The target is cryptic neisserial protein 1 from Neisseria gonorrhoeae.

Target sequence: AGFSQKDTPINTRYRETPEEAAAREFKEHTAELPPLPDAHSDGWFDIYVDENYGKQPKILLDSLQIMPAPDGSIRYILNIRSDKGYDNLTAEGIFCARSSIGFGNGKLSSYKVFGYGDTVNSRWIQPRNAEWKPIGGTLGRNDALRAVLYQAFCEGGVPADTQGLVQRLKERAGRYAPSMKPHDK

Starting minibinder sequence: MKMITIELDFETNVEKAVKVGKKLKKEGYEVTYYSPDEKKKTKKEISAEQFKNGGVIEVLVPASKAEDVFEEYIDELEKEDDAEVEIYDVEN

A model of the two together, with the target as the first chain:
């Protein structure tokens, strides 16, 4: 018989949605922050946001991690260098929701700041009350940067390893192929 | 003495941000304000009405006190979705 055996919808007076269930499965992995990196070392990748962004954001490629399940978030270190050249180091994470669209009551793709760099004392200042915040839920300028990172890391599924993350940044988060004057090569 | 700047960029919870700025000034820290309607930074206190479209509060603190200032005055605002924090060293 070709009849479907799905007889009834789930009886869910207080049952959570699939998105809520997926969000409850996330559990943040606690890890120490790496030593505060040198803001001017090699290995910083320039992130392109848009023509009017005004800051010079960079991400440290060697800081990229994919946290083990059930966390699964991507951790990284940014230098959101000001237009005047002042370094602003942050340690952040992005959680990519299993749905490509944060819709309904489920956990949305989110970010969390784990530390602000104190370059004078070569240490992190770690927020006590940090929480995961939805990407795209504010109008802040750093929210535009995180949208670019979300598009690089999350859309189309999270890469299997950090080499894949680096490739995603190069494909999606860098400056356009330059419109260049001819060179001798 | 080495100094750092804690910059607080906010859009909607202006009354709480103004209160934080007042507390920091009362403690003796140098606080600088600016809003979208102003072309220059000012050390004059800006009212919530002047900040109605958001703004920026910058506080200059000794580096040795940066963590304490952040935890006592700034951290609670960071929980707000509309507030962002930057910490940077302007002396090096």
């Amino acid at each position: 018989a070709g009849f479907s055996q799905k007889d009834t919808p789930i009886n869910t007076r207080y049952r959570e949605t699939p998105e809520e269930a997926a969000a409850r499965e996330f559990k943040e992995h606690t890890a120490e922050l790496p030593p505060l990196p040198d803001a001017h070392s090699d290995g910083w990748f320039d992130i392109y946001v848009d023509e009017n962004y005004g800051k010079q954001p960079k991400i440290l490629l060697d800081s990229l991690q994919i946290m083990p399940a059930p966390d699964g978030s991507i951790r990284y270190i940014l230098n959101i260098r000001s237009d005047k050249g002042y370094d602003n180091l942050t340690a952040e994470g992005i959680f990519c929701a299993r749905s490509s669209i944060g819709f309904g009551n489920g956990k949305l793709s989110s970010y969390k700041v784990f530390g602000y760099g104190d370059t004078v004392n070569s240490r992190w200042i770690q927020p006590r009350n940090a929480e995961w915040k939805p990407i795209g839920g504010t109008l802040g300028r750093n929210d535009a940067l995180r949208a670019v990172l979300y598009q690089a890391f999350c859309e189309g599924g999270v890469p299997a390893d950090t080499q894949g993350l680096v490739q995603r940044l190069k494909e999606r988060a860098g400056r356009y192929a330059p419109s260049m004057k001819p060179h001798d090569k | 003495m080495k100094m750092i700047t804690i910059e607080l960029d906010f859009e909607t919870n202006v009354e709480k941000a103004v209160k934080v700025g007042k507390k920091l000034k009362k403690e003796g820290y140098e606080v600088t304000y600016y809003s979208p309607d102003e072309k220059k930074k000012t050390k004059k206190e800006i009212s919530a009405e002047q900040f109605k479209n958001g703004g920026v509060i910058e506080v200059l603190v000794p580096a040795s006190k940066a963590e304490d200032v952040f935890e006592e005055y700034i951290d609670e605002l960071e929980k707000e979705d509309d507030a962002e924090v930057e910490i940077y060293d302007v002396e090096n």

All structures here are computed models, so every effect on binding is a prediction rather than a measurement.

## Mutant 1

Problem: The starting binder is the first parent sequence. Its Asp75 hydrogen-bonds to the target's Arg128–Asn129 loop, and its Lys79 touches Asn129. What do D75W and K79Y do?

Solution: The mutant comes out behind in the prediction and is dropped. It has no reliable modeled pose, so its contacts are unknown. Bulky aromatics may suit this polar loop poorly.

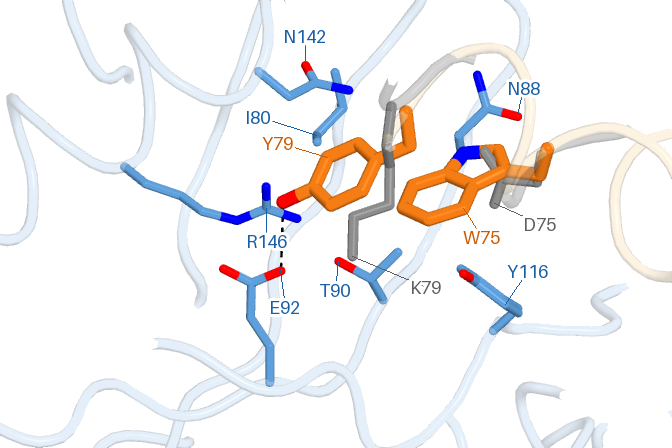
D75W and K79Y near target Tyr116 and Asn142, with the old binder overlaid on the new pose (old side chains gray, new ones orange, target residues blue). Throughout, dashed lines are the polar contacts of just the one model drawn; the text counts only contacts that most of the models share.

## Mutant 2

Problem: Binder Glu11 touches target Leu139, while binder Glu84 meets target Gly140 and hydrogen-bonds to Asn142. How do E11N and E84S fare?

Solution: The ranking is about level, and the parent sequence stays. Asn11 has no lasting contact and Ser84 only grazes the target, suggesting that the old contacts add little here.

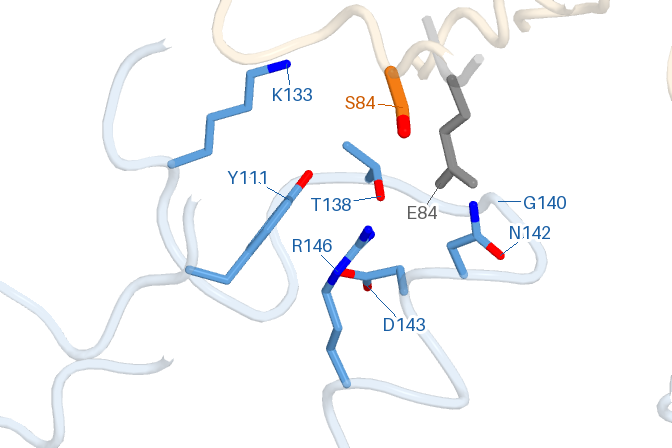
E84S with target Tyr111, Lys133, Asn142 and Arg146.

## Mutant 3

Problem: Binder Lys2 touches target Val120, and binder Glu78 hydrogen-bonds to target Tyr116. The binder's Phe10 has no stable contact, and its Asp81 grazes target Lys133 and Thr138. What follows from K2M, F10P, E78H and D81L?

Solution: This mutant is predicted to bind far more tightly and becomes the parent sequence. His78 keeps the Tyr116 bond and rests against target Asn129 and Ala130, while the other new residues make little or no contact. Elsewhere, binder Asp89 gains a backbone pairing with target Asp87. Better packing or a subtly altered fold could be responsible, but no single mutation can be credited.

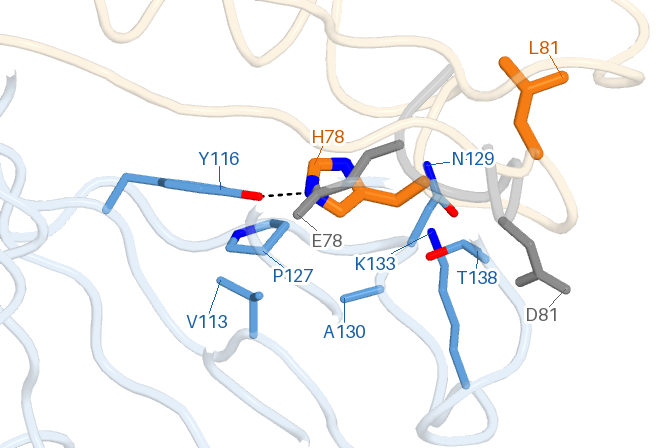
E78H and D81L with target Tyr116, Asn129, Ala130 and Lys133.

## Mutant 4

Problem: Ala66 in the binder's second helix scarcely reaches target Ile125, and Glu91 in its tail brushes target Tyr86. Where do A66L and E91K rank?

Solution: The mutant ranks higher, and both mutations are kept. Leu66 lies against target Asp118 and Ile125, while Lys91 finds no consistent partner. Leucine plausibly fills space that alanine leaves empty, though it is not tested alone.

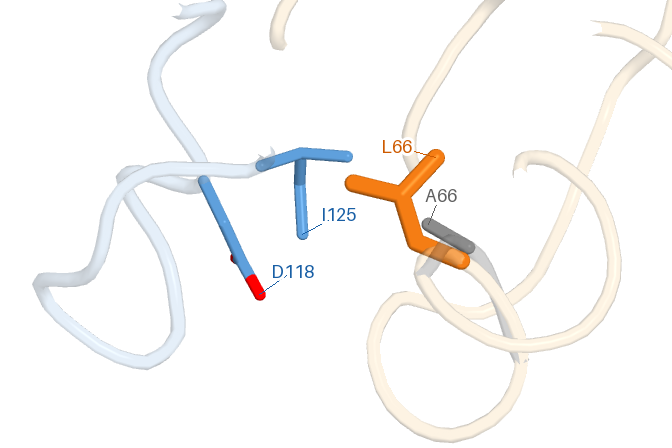
A66L with target Asp118 and Ile125.

## Mutant 5

Problem: Glu71, on the same binder helix, forms a salt bridge with target Arg128. What does E71T do?

Solution: Predicted binding hardly changes, and the mutation is not kept. Thr71 only skims Arg128, so the bridge seems dispensable, as ion pairs competing with water often are.

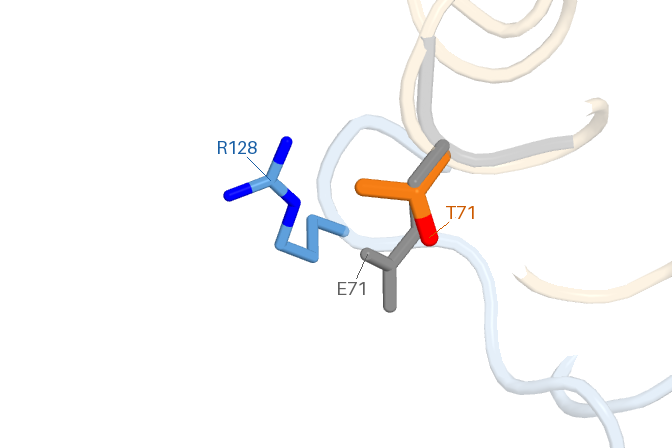
E71T with target Arg128.

## Mutant 6

Problem: Binder Asp75 sits against target Pro127 and hydrogen-bonds to the backbone of Arg128 and Asn129, as well as the Asn129 side chain. How does D75A compare?

Solution: D75A is predicted to weaken binding, so aspartate stays. Ala75 holds no stable contact. This lone mutation suggests that the carboxylate anchors the helix to the target loop, which a methyl group cannot do.

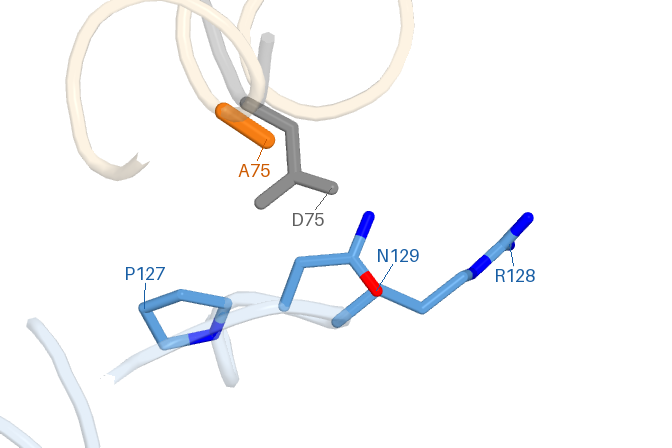
D75A with target Pro127, Arg128 and Asn129.

## Mutant 7

Problem: Asp89, on the binder's last strand, pairs backbones with target Asp87 and hydrogen-bonds to target Thr119. What is the effect of D89N?

Solution: The prediction is roughly a tie, leaving the parent sequence in place. Asn89 preserves both interactions, so the negative charge appears unnecessary.

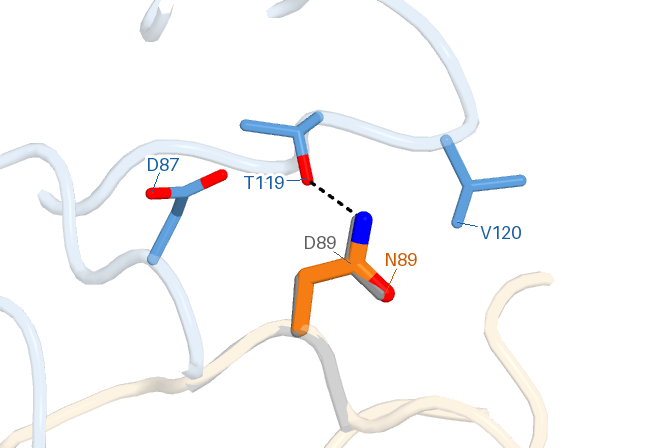
D89N with target Asp87, Thr119 and Val120.

## Mutant 8

Problem: Binder Asp9 bonds to the backbone of target Leu139, and binder Glu67 forms a salt bridge with target Arg123. The binder's Asp75 and Asp89 bond to target Asn129 and Thr119, respectively. What happens with D9H, E67L, D75T and D89F?

Solution: The mutant ranks far lower and is discarded. The binder shifts: His9 meets target Arg141, Leu67 meets target Ile125 and Pro127, Phe89 meets target Gly117 and Asp118, and Thr75 makes only glancing contact. This packing apparently cannot replace the lost polar bonds.

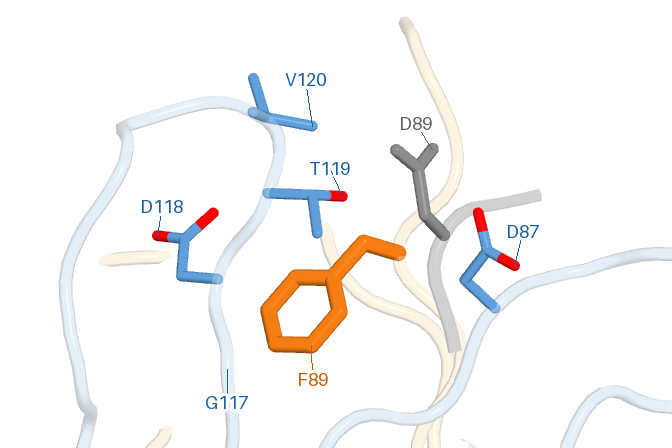
D89F with target Asp87, Gly117, Asp118 and Thr119.

## Mutant 9

Problem: Binder His78 and Val85 contact target Tyr116, binder Glu86 forms salt bridges with target Lys55 and Arg141, and binder Asp89 bonds to target Asp87 and Thr119. How do H78S, V85I, E86F and D89E fare?

Solution: They rank about even with the parent sequence, which is retained. Ser78 leaves Tyr116, Ile85 still touches it, and Glu89 keeps the Thr119 bond. Phe86 lies against target Lys55, Ile80, Asn88 and Asn142, perhaps offsetting the lost polar contacts.

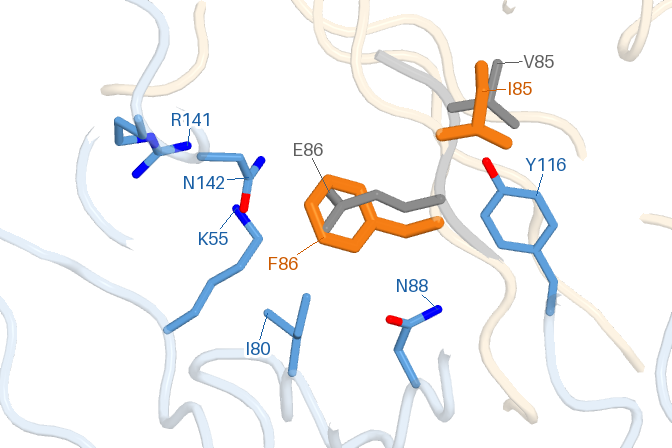
E86F and V85I with target Lys55, Ile80, Asn88 and Tyr116.

## Mutant 10

Problem: Val56, on a binder strand, brushes target Arg141, and binder Glu71 pairs with target Arg128. What do V56I and E71F do?

Solution: They come out ahead in the prediction and join the parent sequence. Ile56 has no persistent target contact, whereas Phe71 spreads across target Ile125, Gln126 and Arg128. The ring probably offers more than the salt bridge does, although Ile56 could contribute through the fold.

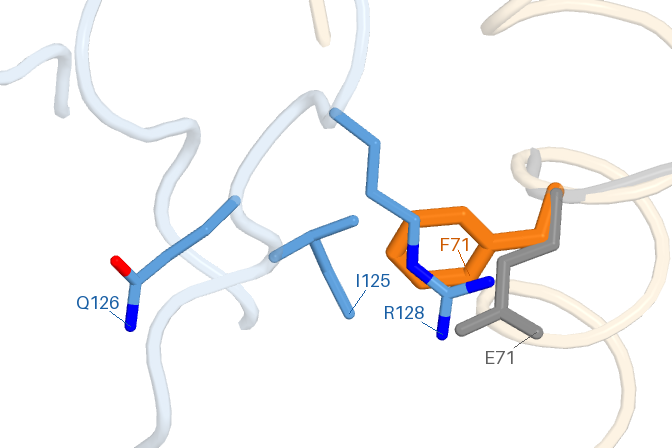
E71F with target Ile125, Gln126 and Arg128.

## Mutant 11

Problem: Binder Phe71 covers target Ile125, Gln126 and Arg128, and the backbone of binder Leu81 bonds to target Lys133. The binder's Ile87 touches target Tyr116, and its Tyr88 touches target Ser82, Tyr86 and Asn88. What about F71E, L81D, I87V and Y88I?

Solution: The mutant is predicted to bind more weakly and is set aside. Glu71 regains the Arg128 bridge but loses the wider packing, and Ile88 misses Ser82. Asp81 and Val87 keep the existing contacts. Losing the aromatic rings is a likely cause.

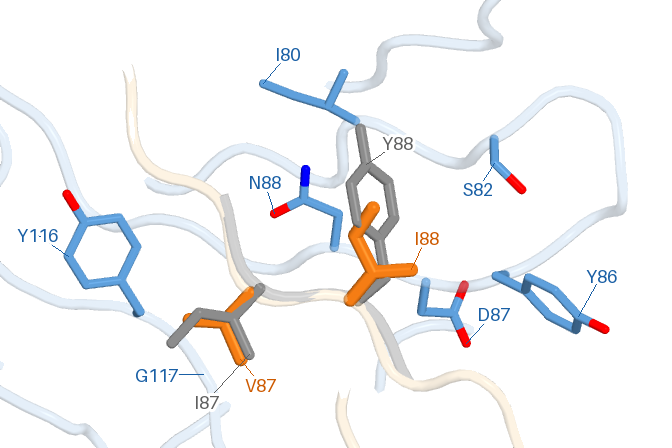
Y88I and I87V with target Ser82, Tyr86, Asn88 and Tyr116.

## Mutant 12

Problem: Binder Glu67 leans on target Arg123 and Ile125, forming a salt bridge with the arginine. Where does E67D rank?

Solution: It ranks about the same, and glutamate stays. The shorter Asp67 gives up the packing but keeps the bridge, suggesting that charge matters more than length.

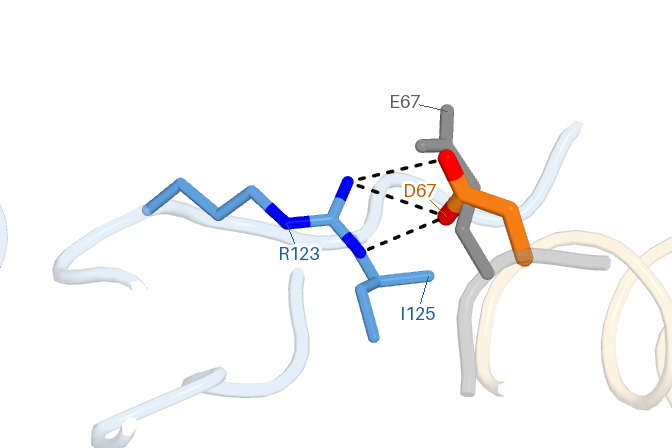
E67D with target Arg123 and Ile125.

## Mutant 13

Problem: Pro36, in the binder's second strand, has no regular contact with the target. What does P36V do?

Solution: P36V comes out slightly ahead in the prediction and is carried forward. Val36 also stays off the target, so direct contacts do not explain the gain. Elsewhere, binder Ala83 and Glu84 gain hydrogen bonds to target Lys133 and Tyr111, respectively. Valine may suit a strand better than proline.

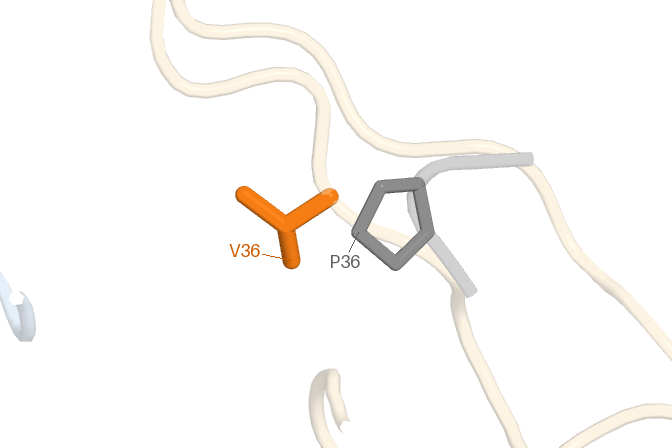
P36V, with no target residue near enough to draw.

## Mutant 14

Problem: Binder Leu66 rests on target Asp118, and Ala83, in a binder loop, bonds through its backbone to target Lys133. How do L66V and A83W compare?

Solution: The pair ranks lower and is not adopted. Val66 touches target Ile125 instead of Asp118. Trp83 loses the backbone bond and merely brushes target Tyr111, Lys133 and Thr138. Either valine's shorter reach or tryptophan's bulk could be responsible.

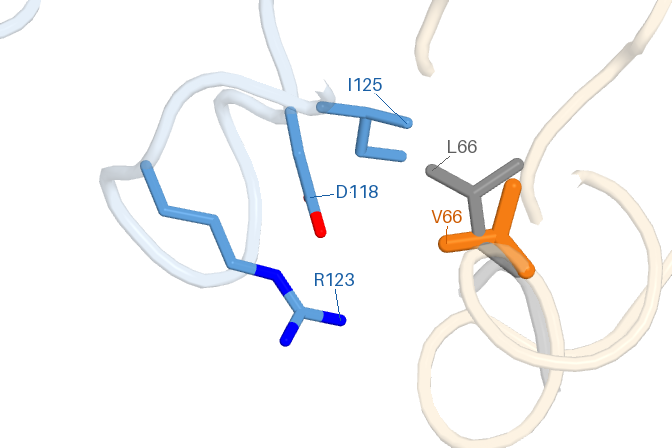
L66V with target Asp118, Arg123 and Ile125.

## Mutant 15

Problem: Binder Glu67 pairs with target Arg123. Binder Glu84 now pairs with target Arg146 and hydrogen-bonds to Tyr111 and Asn142, close to the target's like-charged Glu92. What follows from E67I and E84M?

Solution: Together they are predicted to weaken binding, so the parent sequence stands. Ile67 touches target Arg123 and Ile125, and Met84 touches target Asn142 and Asp143, but the salt bridges are gone. The earlier tolerance of E84S points toward position 67, though Glu84 has different contacts in that background.

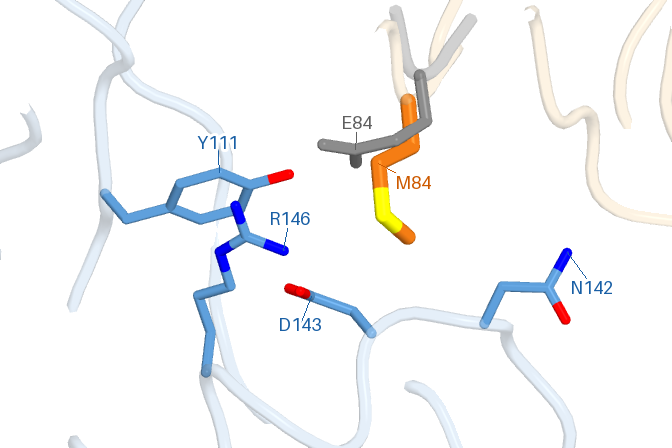
E84M with target Tyr111, Asn142, Asp143 and Arg146.

## Mutant 16

Problem: Asp9, in a binder loop, touches target Thr138 and bonds to the backbone of Leu139 and Gly140. Binder Asp68 has no stable target partner. What do D9N and D68I do?

Solution: The mutant falls behind in the prediction and is dropped. Asn9 touches Leu139 without the backbone bonds, and Ile68 remains unengaged. A carboxylate probably grips backbone NH groups better than an amide, although an indirect effect of Ile68 is possible.

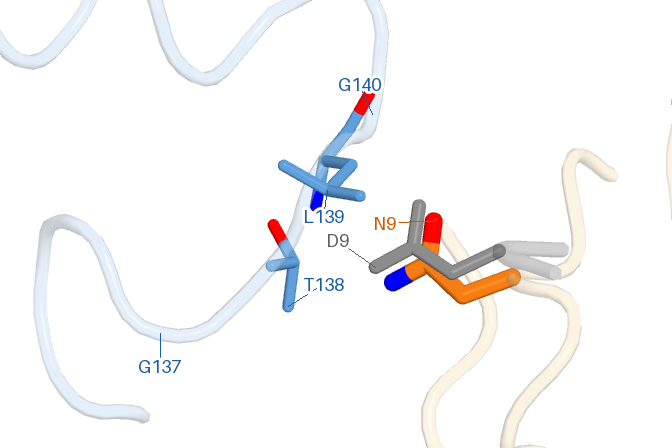
D9N with target Thr138, Leu139 and Gly140.

## Mutant 17

Problem: Binder Glu7 grazes target Gly140 and Arg141, binder Asp9 and Asp75 bond to target loop backbones, and binder Val85 bonds through its backbone to target Tyr116. How do E7I, D9N, D75K and V85I fare?

Solution: This mutant is predicted to bind far more weakly and is rejected. Ile7, Asn9 and Ile85 touch target Gly140, Leu139 and Tyr116, respectively, without hydrogen bonds. Lys75 bonds to target Asn129 only through its own backbone. Removing both aspartate anchors likely accounts for much of the drop.

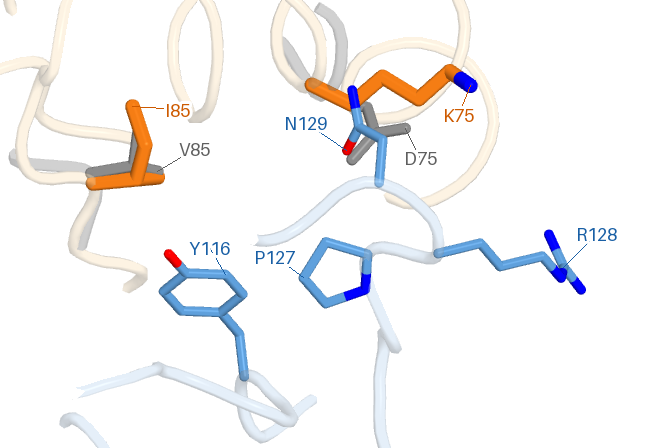
D75K and V85I with target Tyr116, Pro127, Arg128 and Asn129.

## Mutant 18

Problem: Met3, in the binder's first strand, skims target Tyr86, while binder Asp89 bonds to target Asp87 and Thr119. Where do M3V and D89L rank?

Solution: They rank lower, and neither is kept. Val3 has no lasting contact, and Leu89 trades the hydrogen bonds for contact with target Val120. The Thr119 bond may be what matters, since the tolerated Asn89 and Glu89 both retain it.

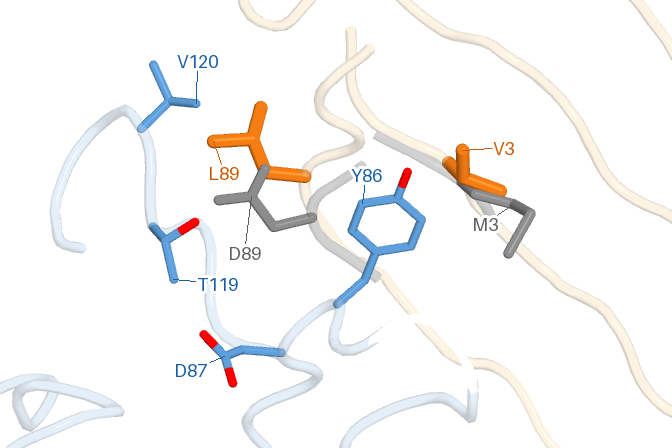
D89L and M3V with target Tyr86, Asp87, Thr119 and Val120.

## What the target wants

The best design is mutant 13, which ranks far higher than the start and carries K2M, F10P, P36V, V56I, A66L, E71F, E78H, D81L and E91K.

Final sequence: MMMITIELDPETNVEKAVKVGKKLKKEGYEVTYYSVDEKKKTKKEISAEQFKNGGIIEVLVPASKLEDVFFEYIDELHKELDAEVEIYDVKN

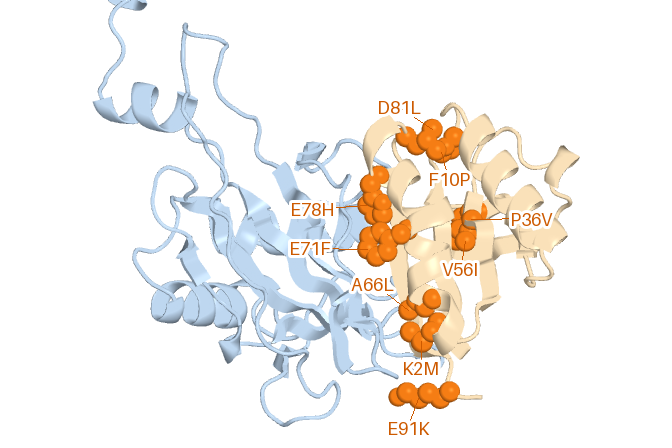
The final complex, with the target pale blue, the binder pale orange and side chains that differ from the start as orange spheres.

The predictions favor aspartates that grip the target's loop backbones: binder Asp75 at target Arg128 and Asn129 and, less certainly, binder Asp9 at target Leu139 and Gly140. They also favor an acid at binder position 67 facing target Arg123, and a polar side chain at 89 that bonds to target Thr119.

Around these anchors, the higher-ranked designs place binder Leu66 on target Asp118 and binder Phe71 across target Ile125, Gln126 and Arg128. Binder Phe70, His78, Val85 and Ile87 surround target Tyr116, and binder Tyr88 lies on target Tyr86, though their separate contributions are untested.

The predictions argue against replacing Asp75, and against variants that put hydrophobic residues at binder positions 67 or 89 or shrink the side chains at 66 and 71.